Researcher: The binder covers a patch of helix and loops where exposed hydrophobic side chains lie among charged ones. The target is a glycosyl transferase family 1 domain-containing protein from an Acidobacteriota bacterium: MPSSFVSRPQVPRPRGAPFTLLWVGRMQPRKALPLALEVLAETKDLNARLLIAGEGEMRGGWENYAKRLNLGDKVEFLGQIPWNEMCRLYQSADALLFTSLRDSFGTQVLEAMGHSLPILTLDHQGVGTFVPSAAGIKVPVTSPRQTLAGLADGIRRLALFPKERRKMGQAALAYAQTQTWERRAERMSNLYAEVHAHSSSS

The starting nanobody is: QVQLQESGGGLVQAGGSLRLSCAASGYTTSDLFAGWYRQAPGKEREFVAAISSKDSSTYADSVKGRFTISRDNAKNTVYLQMNSLKPEDTAVYYCAAALATDIDYEYWGQGTQVTVSS

Computed backbone of the complex, before any changes:
């Protein structure tokens, strides 16, 4: 469930300020941070950076991989971020990059949408079904090379067309607002009332 | 700074073809990320196609296989070849561009009308 809802200002950043991607997750092989690192390596011409929040068994190996890709200051491993600081991190980012290869739901995805972040993700049965098409860019999972190119094009589109990006962020926020506990509880209450009515009439 | 001028719009029968051109001026490098958007009457502006400075291209699902984006760096021009046109393609087509190093600065043309009759 999103913990807060934040609209974003519609003003350009100062010239020279980078586009900030956010990756959030446990550092397990399935989460596939290396794909995000490779996408950043493919887009070095773009004034962009990647902030990485989370910990896990793969951190050391993935830091070494980032060094091999010569990503330098474009990548920052932040470690575990306390919940109260995560809200500021979502607000400081321009988009969420979600690279998990197999996940049906990502809490970080819903929280990012609650902060008006558009989602760049893979288009598979899990998260691809969850994220509305209006709220981001969903890249087909095909060959590794084609998938990487699709993610790279997605980053460029999000970074370089701010009106479209902000519209996607507004759609993300609107979707997140339909996912509150109050709305979920109301739907369950209506379902119970409907079931009771049908049982009584039979 | 960067100025964009579209041309090539017009009236065409369904199944026909058009080629849109977008000439960029006030900037001469090949670092331009360019794209086409369209807006039909009563609808919101939607993404059509984009091409990166490295000639990687992407398309909206509704036009994939029918439209091709390309660029000629010597002429500072981006093209949209539109084949197998449908009445649903009727819209004002806008060229958009940005520099990869200059985040949040996008440029737009004035638009060119494409009308596809049934």
């Amino acid at each position: 469930m999103p913990s807060s809802f934040v609209s974003r200002p519609q003003v350009p950043r100062p010239r020279g300020a980078p586009f900030t991607l956010l990756w959030v997750g446990r550092m397990q092989p399935r989460k596939a941070l290396p794909l995000a690192l490779e996408v950043l390596a493919e887009t070095k011409d773009l004034n962009a950076r990647l902030l990485i929040a989370g910990e896990g068994e793969m951190r050391g190996g993935w830091e070494n991989y980032a060094k091999r890709l010569n990503l330098g200051d474009k990548v920052e491993f932040l470690g575990q971020i306390p919940w109260n600081e995560m809200c500021r991190l979502y607000q400081s980012a321009d988009a969420l990059l979600f690279t998990s290869l197999r996940d049906s739901f990502g809490t970080q995805v819903l929280e990012a949408m609650g902060h008006s972040l558009p989602i760049l993700t893979l288009d598979h049965q899990g998260v691809g079904t969850f994220v509305p098409s209006a709220a981001g860019i969903k890249v087909p999972v095909t060959s590794p090379r084609q998938t990487l190119a699709g993610l790279a094009d997605g980053i460029r589109r999000l970074a370089l067309f701010p009106k479209e990006r902000r519209k996607m962020g507004q759609a993300a926020l609107a979707y997140a607002q339909t996912q509150t506990w109050e709305r979920r509880a109301e739907r369950m209450s209506n379902l119970y009332a409907e079931v009771h009515a049908h049982s009584s009439s039979s | 700074q960067v100025q964009l001028q579209e041309s090539g719009g017009g009236l065409v029968q369904a199944g026909g073809s058009l080629r849109l051109s977008c000439a960029a001026s006030g900037y001469t490098t090949s670092d331009l990320f360019a794209g086409w958007y369209r807006q039909a009457p009563g609808k919101e502006r939607e993404f059509v196609a984009a091409i990166s400075s490295k000639d990687s291209s992407t398309y909206a699902d509704s036009v994939k296989g029918r439209f091709t984006i390309s660029r000629d760096n010597a002429k500072n021009t981006v093209y949209l070849q539109m084949n197998s046109l449908k009445p649903e393609d009727t819209a004002v087509y806008y060229c958009a561009a940005a520099l990869a190093t200059d985040i949040d600065y996008e440029y737009w043309g004035q638009g060119t009308q494409v009308t596809v009759s049934s």

Numbering is sequential along each chain. What is our evidence?

Modeller: The structures are computed, and every effect on binding comes from a prediction model's assessment of the interface, not from measurement. Each trial is compared with the baseline, the best design so far.

Researcher: What does A to V at position 96 do?

Modeller: This CDR3 alanine rests against target F161. Predicted affinity falls sharply with the swap. No reliable pose emerges, perhaps because a branched side chain lacks room beside the ring.

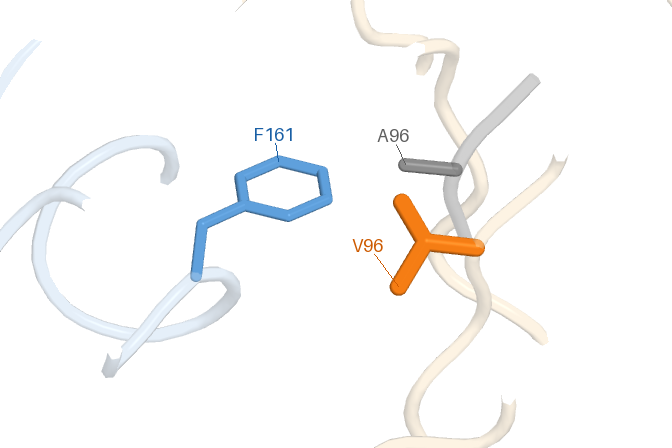
A to V at position 96 beside target F161, with the old side chain gray, the new orange and target residues blue. Here and below, any dashes link polar atoms that lie close in one sampled model; some don't hold up in repeat predictions, and the text doesn't count them.

Researcher: And L to T at 99 with E to W at 106, both in CDR3?

Modeller: L99 grazes target L160, while E106 lies against target F161, P162 and K163 and hydrogen-bonds to the K163 backbone. The pair is predicted to be highly damaging. Placement becomes uncertain; losing the glutamate's contacts is a plausible cause, but neither swap is isolated.

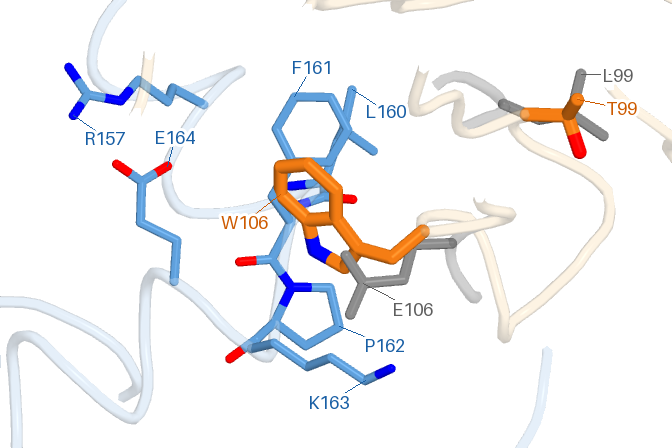
L to T at 99 and E to W at 106, overlaid on the earlier pose near target L160, F161 and K163.

Researcher: What about S to T at 52 with I to L at 103?

Modeller: S52 in CDR2 brushes target R156, and I103 in CDR3 nestles among target R13, F19, N47 and A159. This variant is predicted to bind far worse. It has no dependable pose, suggesting that shape matters at one or both positions.

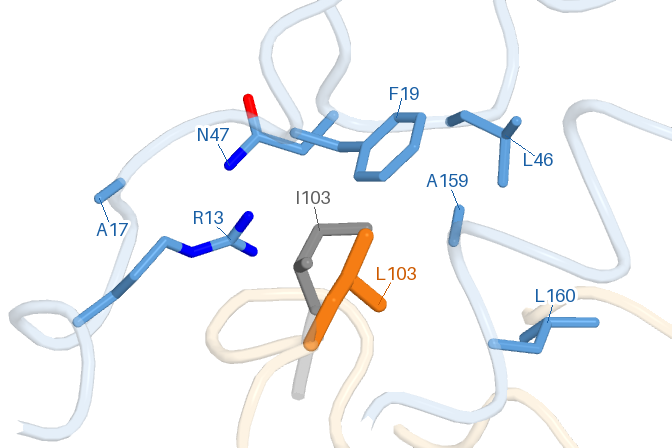
I to L at 103 among target R13, F19, N47 and A159.

Researcher: A to P at 100 with D to G at 102?

Modeller: In CDR3, A100 touches target L46 and shares a backbone hydrogen bond with target N47; D102 forms a salt bridge with target R15. These swaps are expected to reduce affinity greatly. The complex is left uncertain. Proline restricts a backbone and glycine loosens it, so either could disturb the loop.

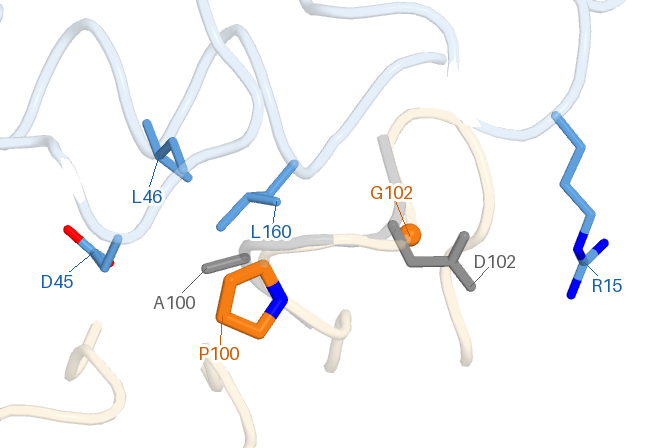
A to P at 100 and D to G at 102 near target R15 and L46.

Researcher: And D to E at 102 alone?

Modeller: This lengthens the side chain that pairs with target R15. Predicted affinity rises, making this the baseline. Yet E102 has no stable target contact, and binder D104 loses its contact with target P12 and its hydrogen bond to the target R13 backbone. The contacts don't explain the gain.

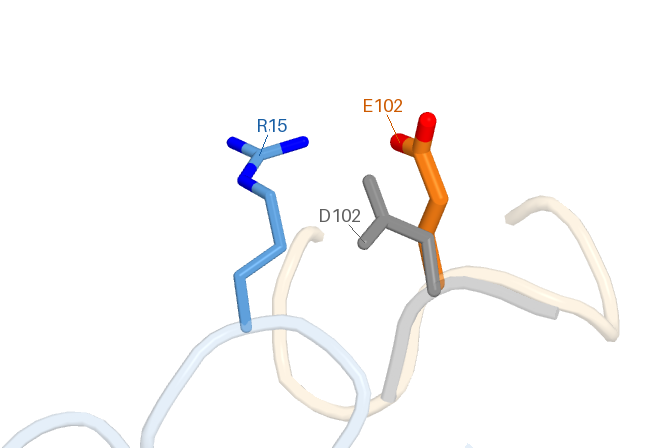
D to E at 102 with target R15.

Researcher: How does Y to W at 105 fare?

Modeller: The CDR3 tyrosine leans on target R15. The swap is predicted to be deleterious. Tryptophan keeps that contact and binder I103 gains one with target A159, so the cause is unclear.

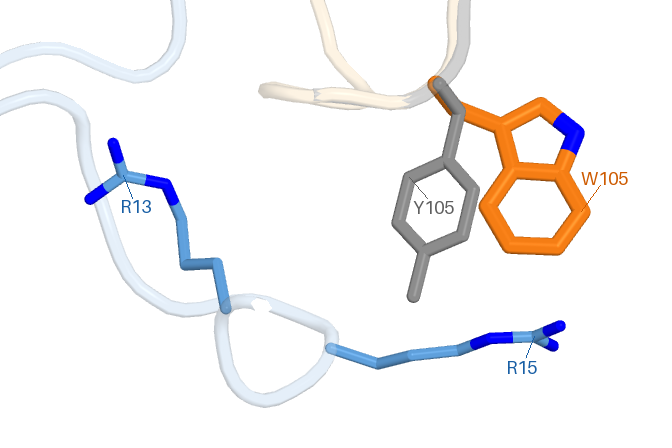
Y to W at 105 near target R13 and R15.

Researcher: What about S to E at 52?

Modeller: In this baseline, the serine lightly touches target D153 and R156. Predicted affinity drops steeply. No convincing pose remains; glutamate may crowd the site or repel D153.

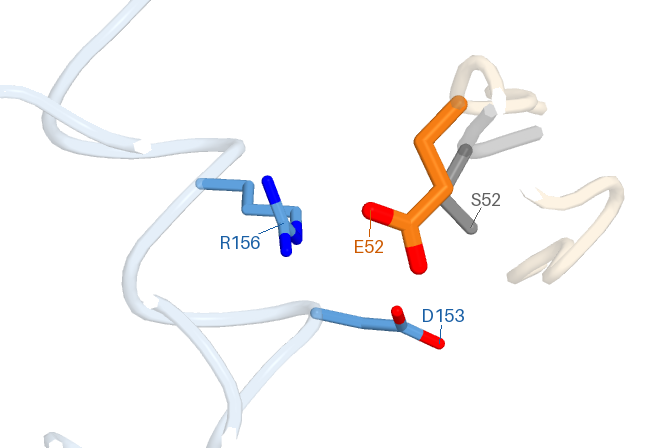
S to E at 52 beside target D153 and R156.

Researcher: E to F at 102 together with I to M at 103?

Modeller: E102 has no lasting partner, while I103 contacts target R13, F19 and N47. The combination is predicted to be strongly deleterious. The binder cannot be placed reliably. Flexible methionine may fit poorly, though the phenylalanine could equally be responsible.

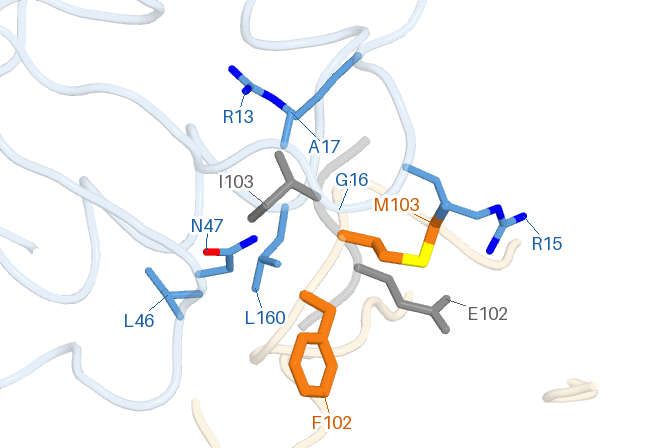
E to F at 102 and I to M at 103 near target R13, R15 and N47.

Researcher: K to E at 54 with T to Y at 101?

Modeller: K54 in CDR2 hydrogen-bonds to the target E42 backbone and sits near the similarly charged target R156. T101 in CDR3 skims target D45 and N47. The variant is predicted to bind much worse. E54 now approaches negative D45, and Y101 only grazes N47. Binder A100 and I103 lose their contacts with D45 and N47, respectively. Repulsion, a displaced loop or both could contribute.

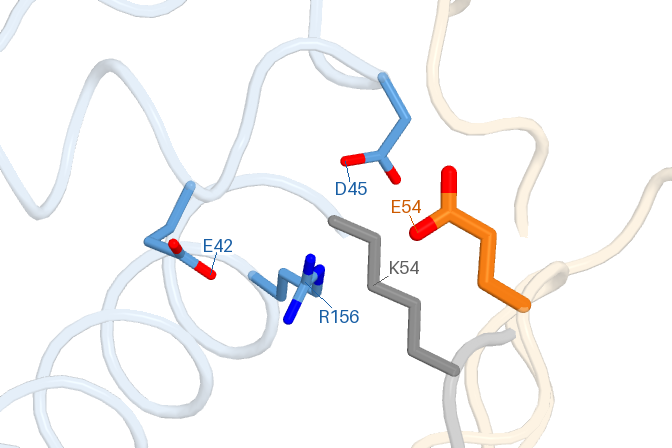
K to E at 54 with target E42, D45 and R156.

Researcher: I to V at 103 with Y to S at 105?

Modeller: I103 sits against target R13, F19 and N47, and Y105 against target R15. Together the swaps are expected to enhance affinity, and both join E102 in the baseline. V103 keeps the isoleucine's partners and adds target L46, while S105 makes a backbone-to-backbone hydrogen bond with target L160.

Elsewhere, binder F33 reaches target D153, binder A98 meets target F161, and the binder A100 backbone hydrogen-bonds to target R156. Binder Y37 leaves F161, and binder K54 loses both its hydrogen bond and its closeness to R156. Smaller side chains may let CDR3 settle differently, but neither swap can take sole credit.

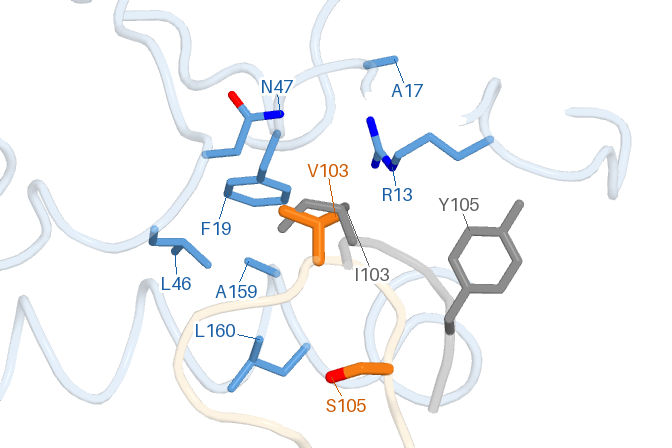
I to V at 103 and Y to S at 105 near target F19, L46, N47 and L160.

Researcher: What happens with A to V at 97?

Modeller: This CDR3 alanine makes only glancing contact with target F161. The swap is predicted to be neutral and isn't kept. Valine touches just as lightly, so the extra bulk probably points away from the interface.

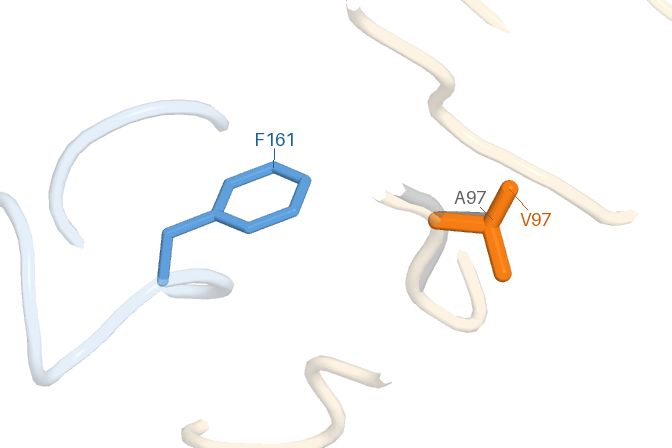
A to V at 97 near target F161.

Researcher: And A to L at 100?

Modeller: The alanine's backbone hydrogen-bonds to target R156. With leucine, predicted affinity falls. The bond survives and the side chain presses against R156, but binder V103 loses target L46. The added bulk may shift the loop.

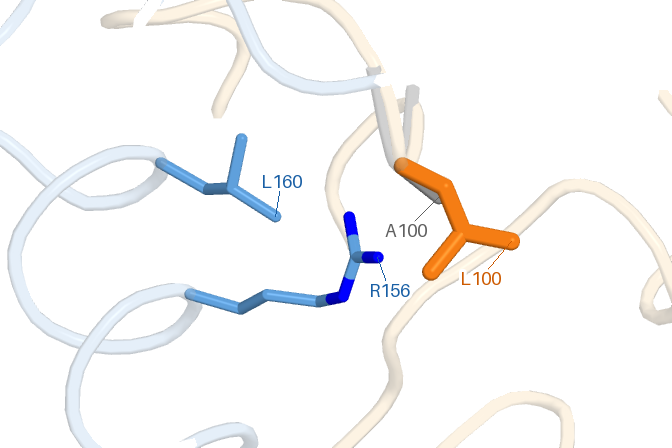
A to L at 100 beside target R156 and L160.

Researcher: T to R at 101?

Modeller: The threonine now rests on target D45. Arginine is predicted to be tolerated, with little change, so the baseline stands. It also rests on D45 without forming a salt bridge, which may be why the charge adds nothing evident.

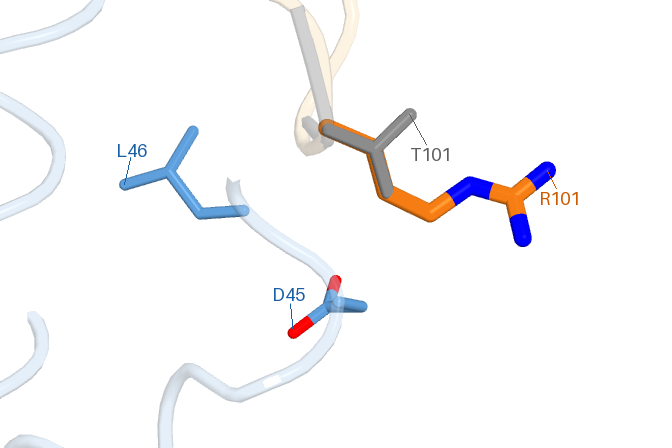
T to R at 101 near target D45 and L46.

Researcher: What about F to S at 33, in CDR1?

Modeller: The ring spans target D153, R156, R157, L160 and F161. The serine variant is predicted to bind worse. S33 scarcely reaches L160 and F161, and binder K54 again nears positive R156. Lost hydrophobic packing is the likely cost.

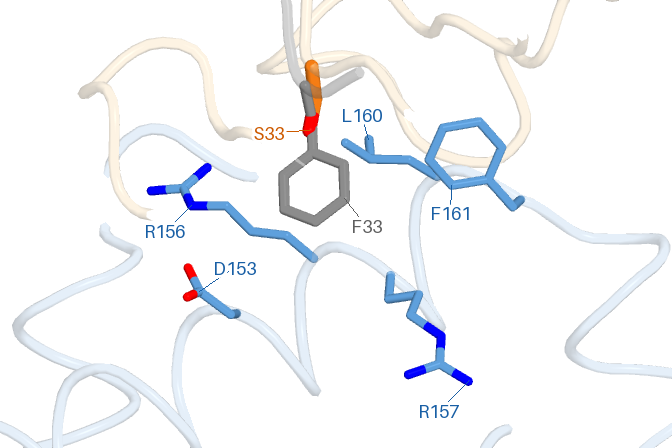
F to S at 33 with target D153, R156, R157, L160 and F161.

Researcher: F to R at 33 with S to N at 56?

Modeller: F33 covers that same patch, and S56 in CDR2 hydrogen-bonds to target D153. A large fall in affinity is predicted. There is no trustworthy pose. Arginine could be repelled by target R156 and R157, although this trial cannot separate the swaps.

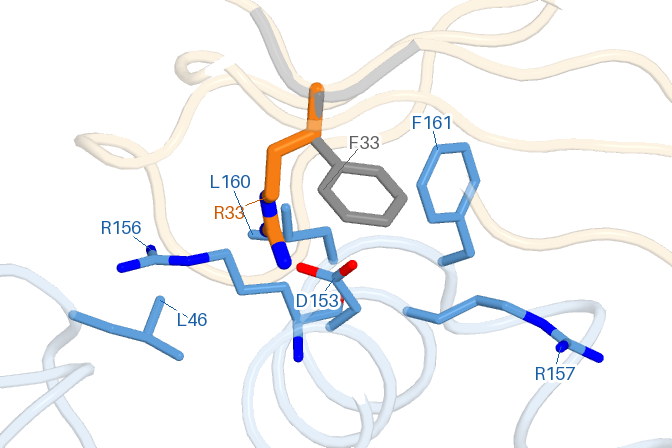
F to R at 33, overlaid on the earlier pose near target R156, R157, L160 and F161.

Researcher: And D to N at 104?

Modeller: This CDR3 aspartate touches target R13 and P162, forms salt bridges with target R13 and R165, and shares a backbone hydrogen bond with target A159. The swap is expected to reduce affinity. Asparagine retains the A159 and P162 contacts and hydrogen-bonds to R165, but the salt bridges disappear. Its shape is similar, so charge probably makes the difference.

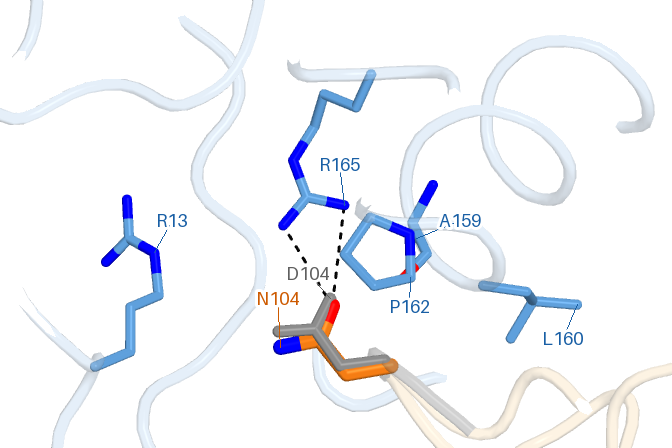
D to N at 104 among target R13, A159, P162 and R165.

Researcher: Which design is best overall?

Modeller: The one carrying D to E at 102, I to V at 103 and Y to S at 105: QVQLQESGGGLVQAGGSLRLSCAASGYTTSDLFAGWYRQAPGKEREFVAAISSKDSSTYADSVKGRFTISRDNAKNTVYLQMNSLKPEDTAVYYCAAALATEVDSEYWGQGTQVTVSS

It is predicted to bind far better than the start, with a confidently modelled interface.

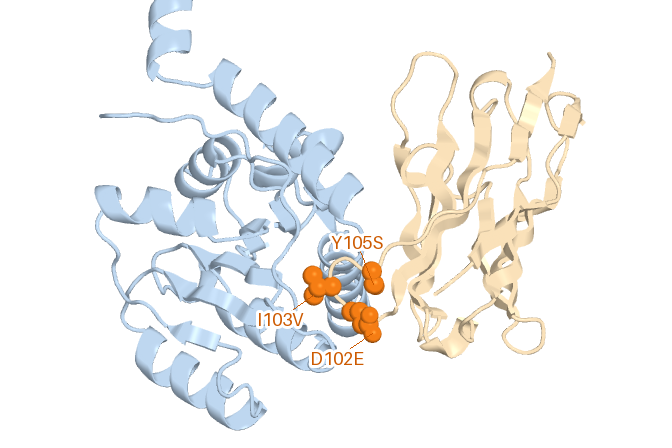
The final complex, with the target pale blue, the binder pale orange and the changed side chains as orange spheres.

Researcher: So what does this target want from a binder?

Modeller: The predictions favor an aromatic ring at binder position 33 over target L160 and F161, and a negative charge at 104 facing target R13 and R165. They favor small alanines at 96 and 100, glutamate over aspartate at 102, and compact valine at 103 paired with serine at 105, with the CDR3 backbone hydrogen-bonding to target R156, A159 and L160. Binder Y37, F47, S56 and E106 add contacts with target E164, R157, D153 and F161, respectively.

They argue against extra bulk at 96, 100 or 105, glutamate at 52, and removing the ring at 33 or the charge at 104. Leucine and methionine at 103 also look risky, though that evidence comes only from paired swaps.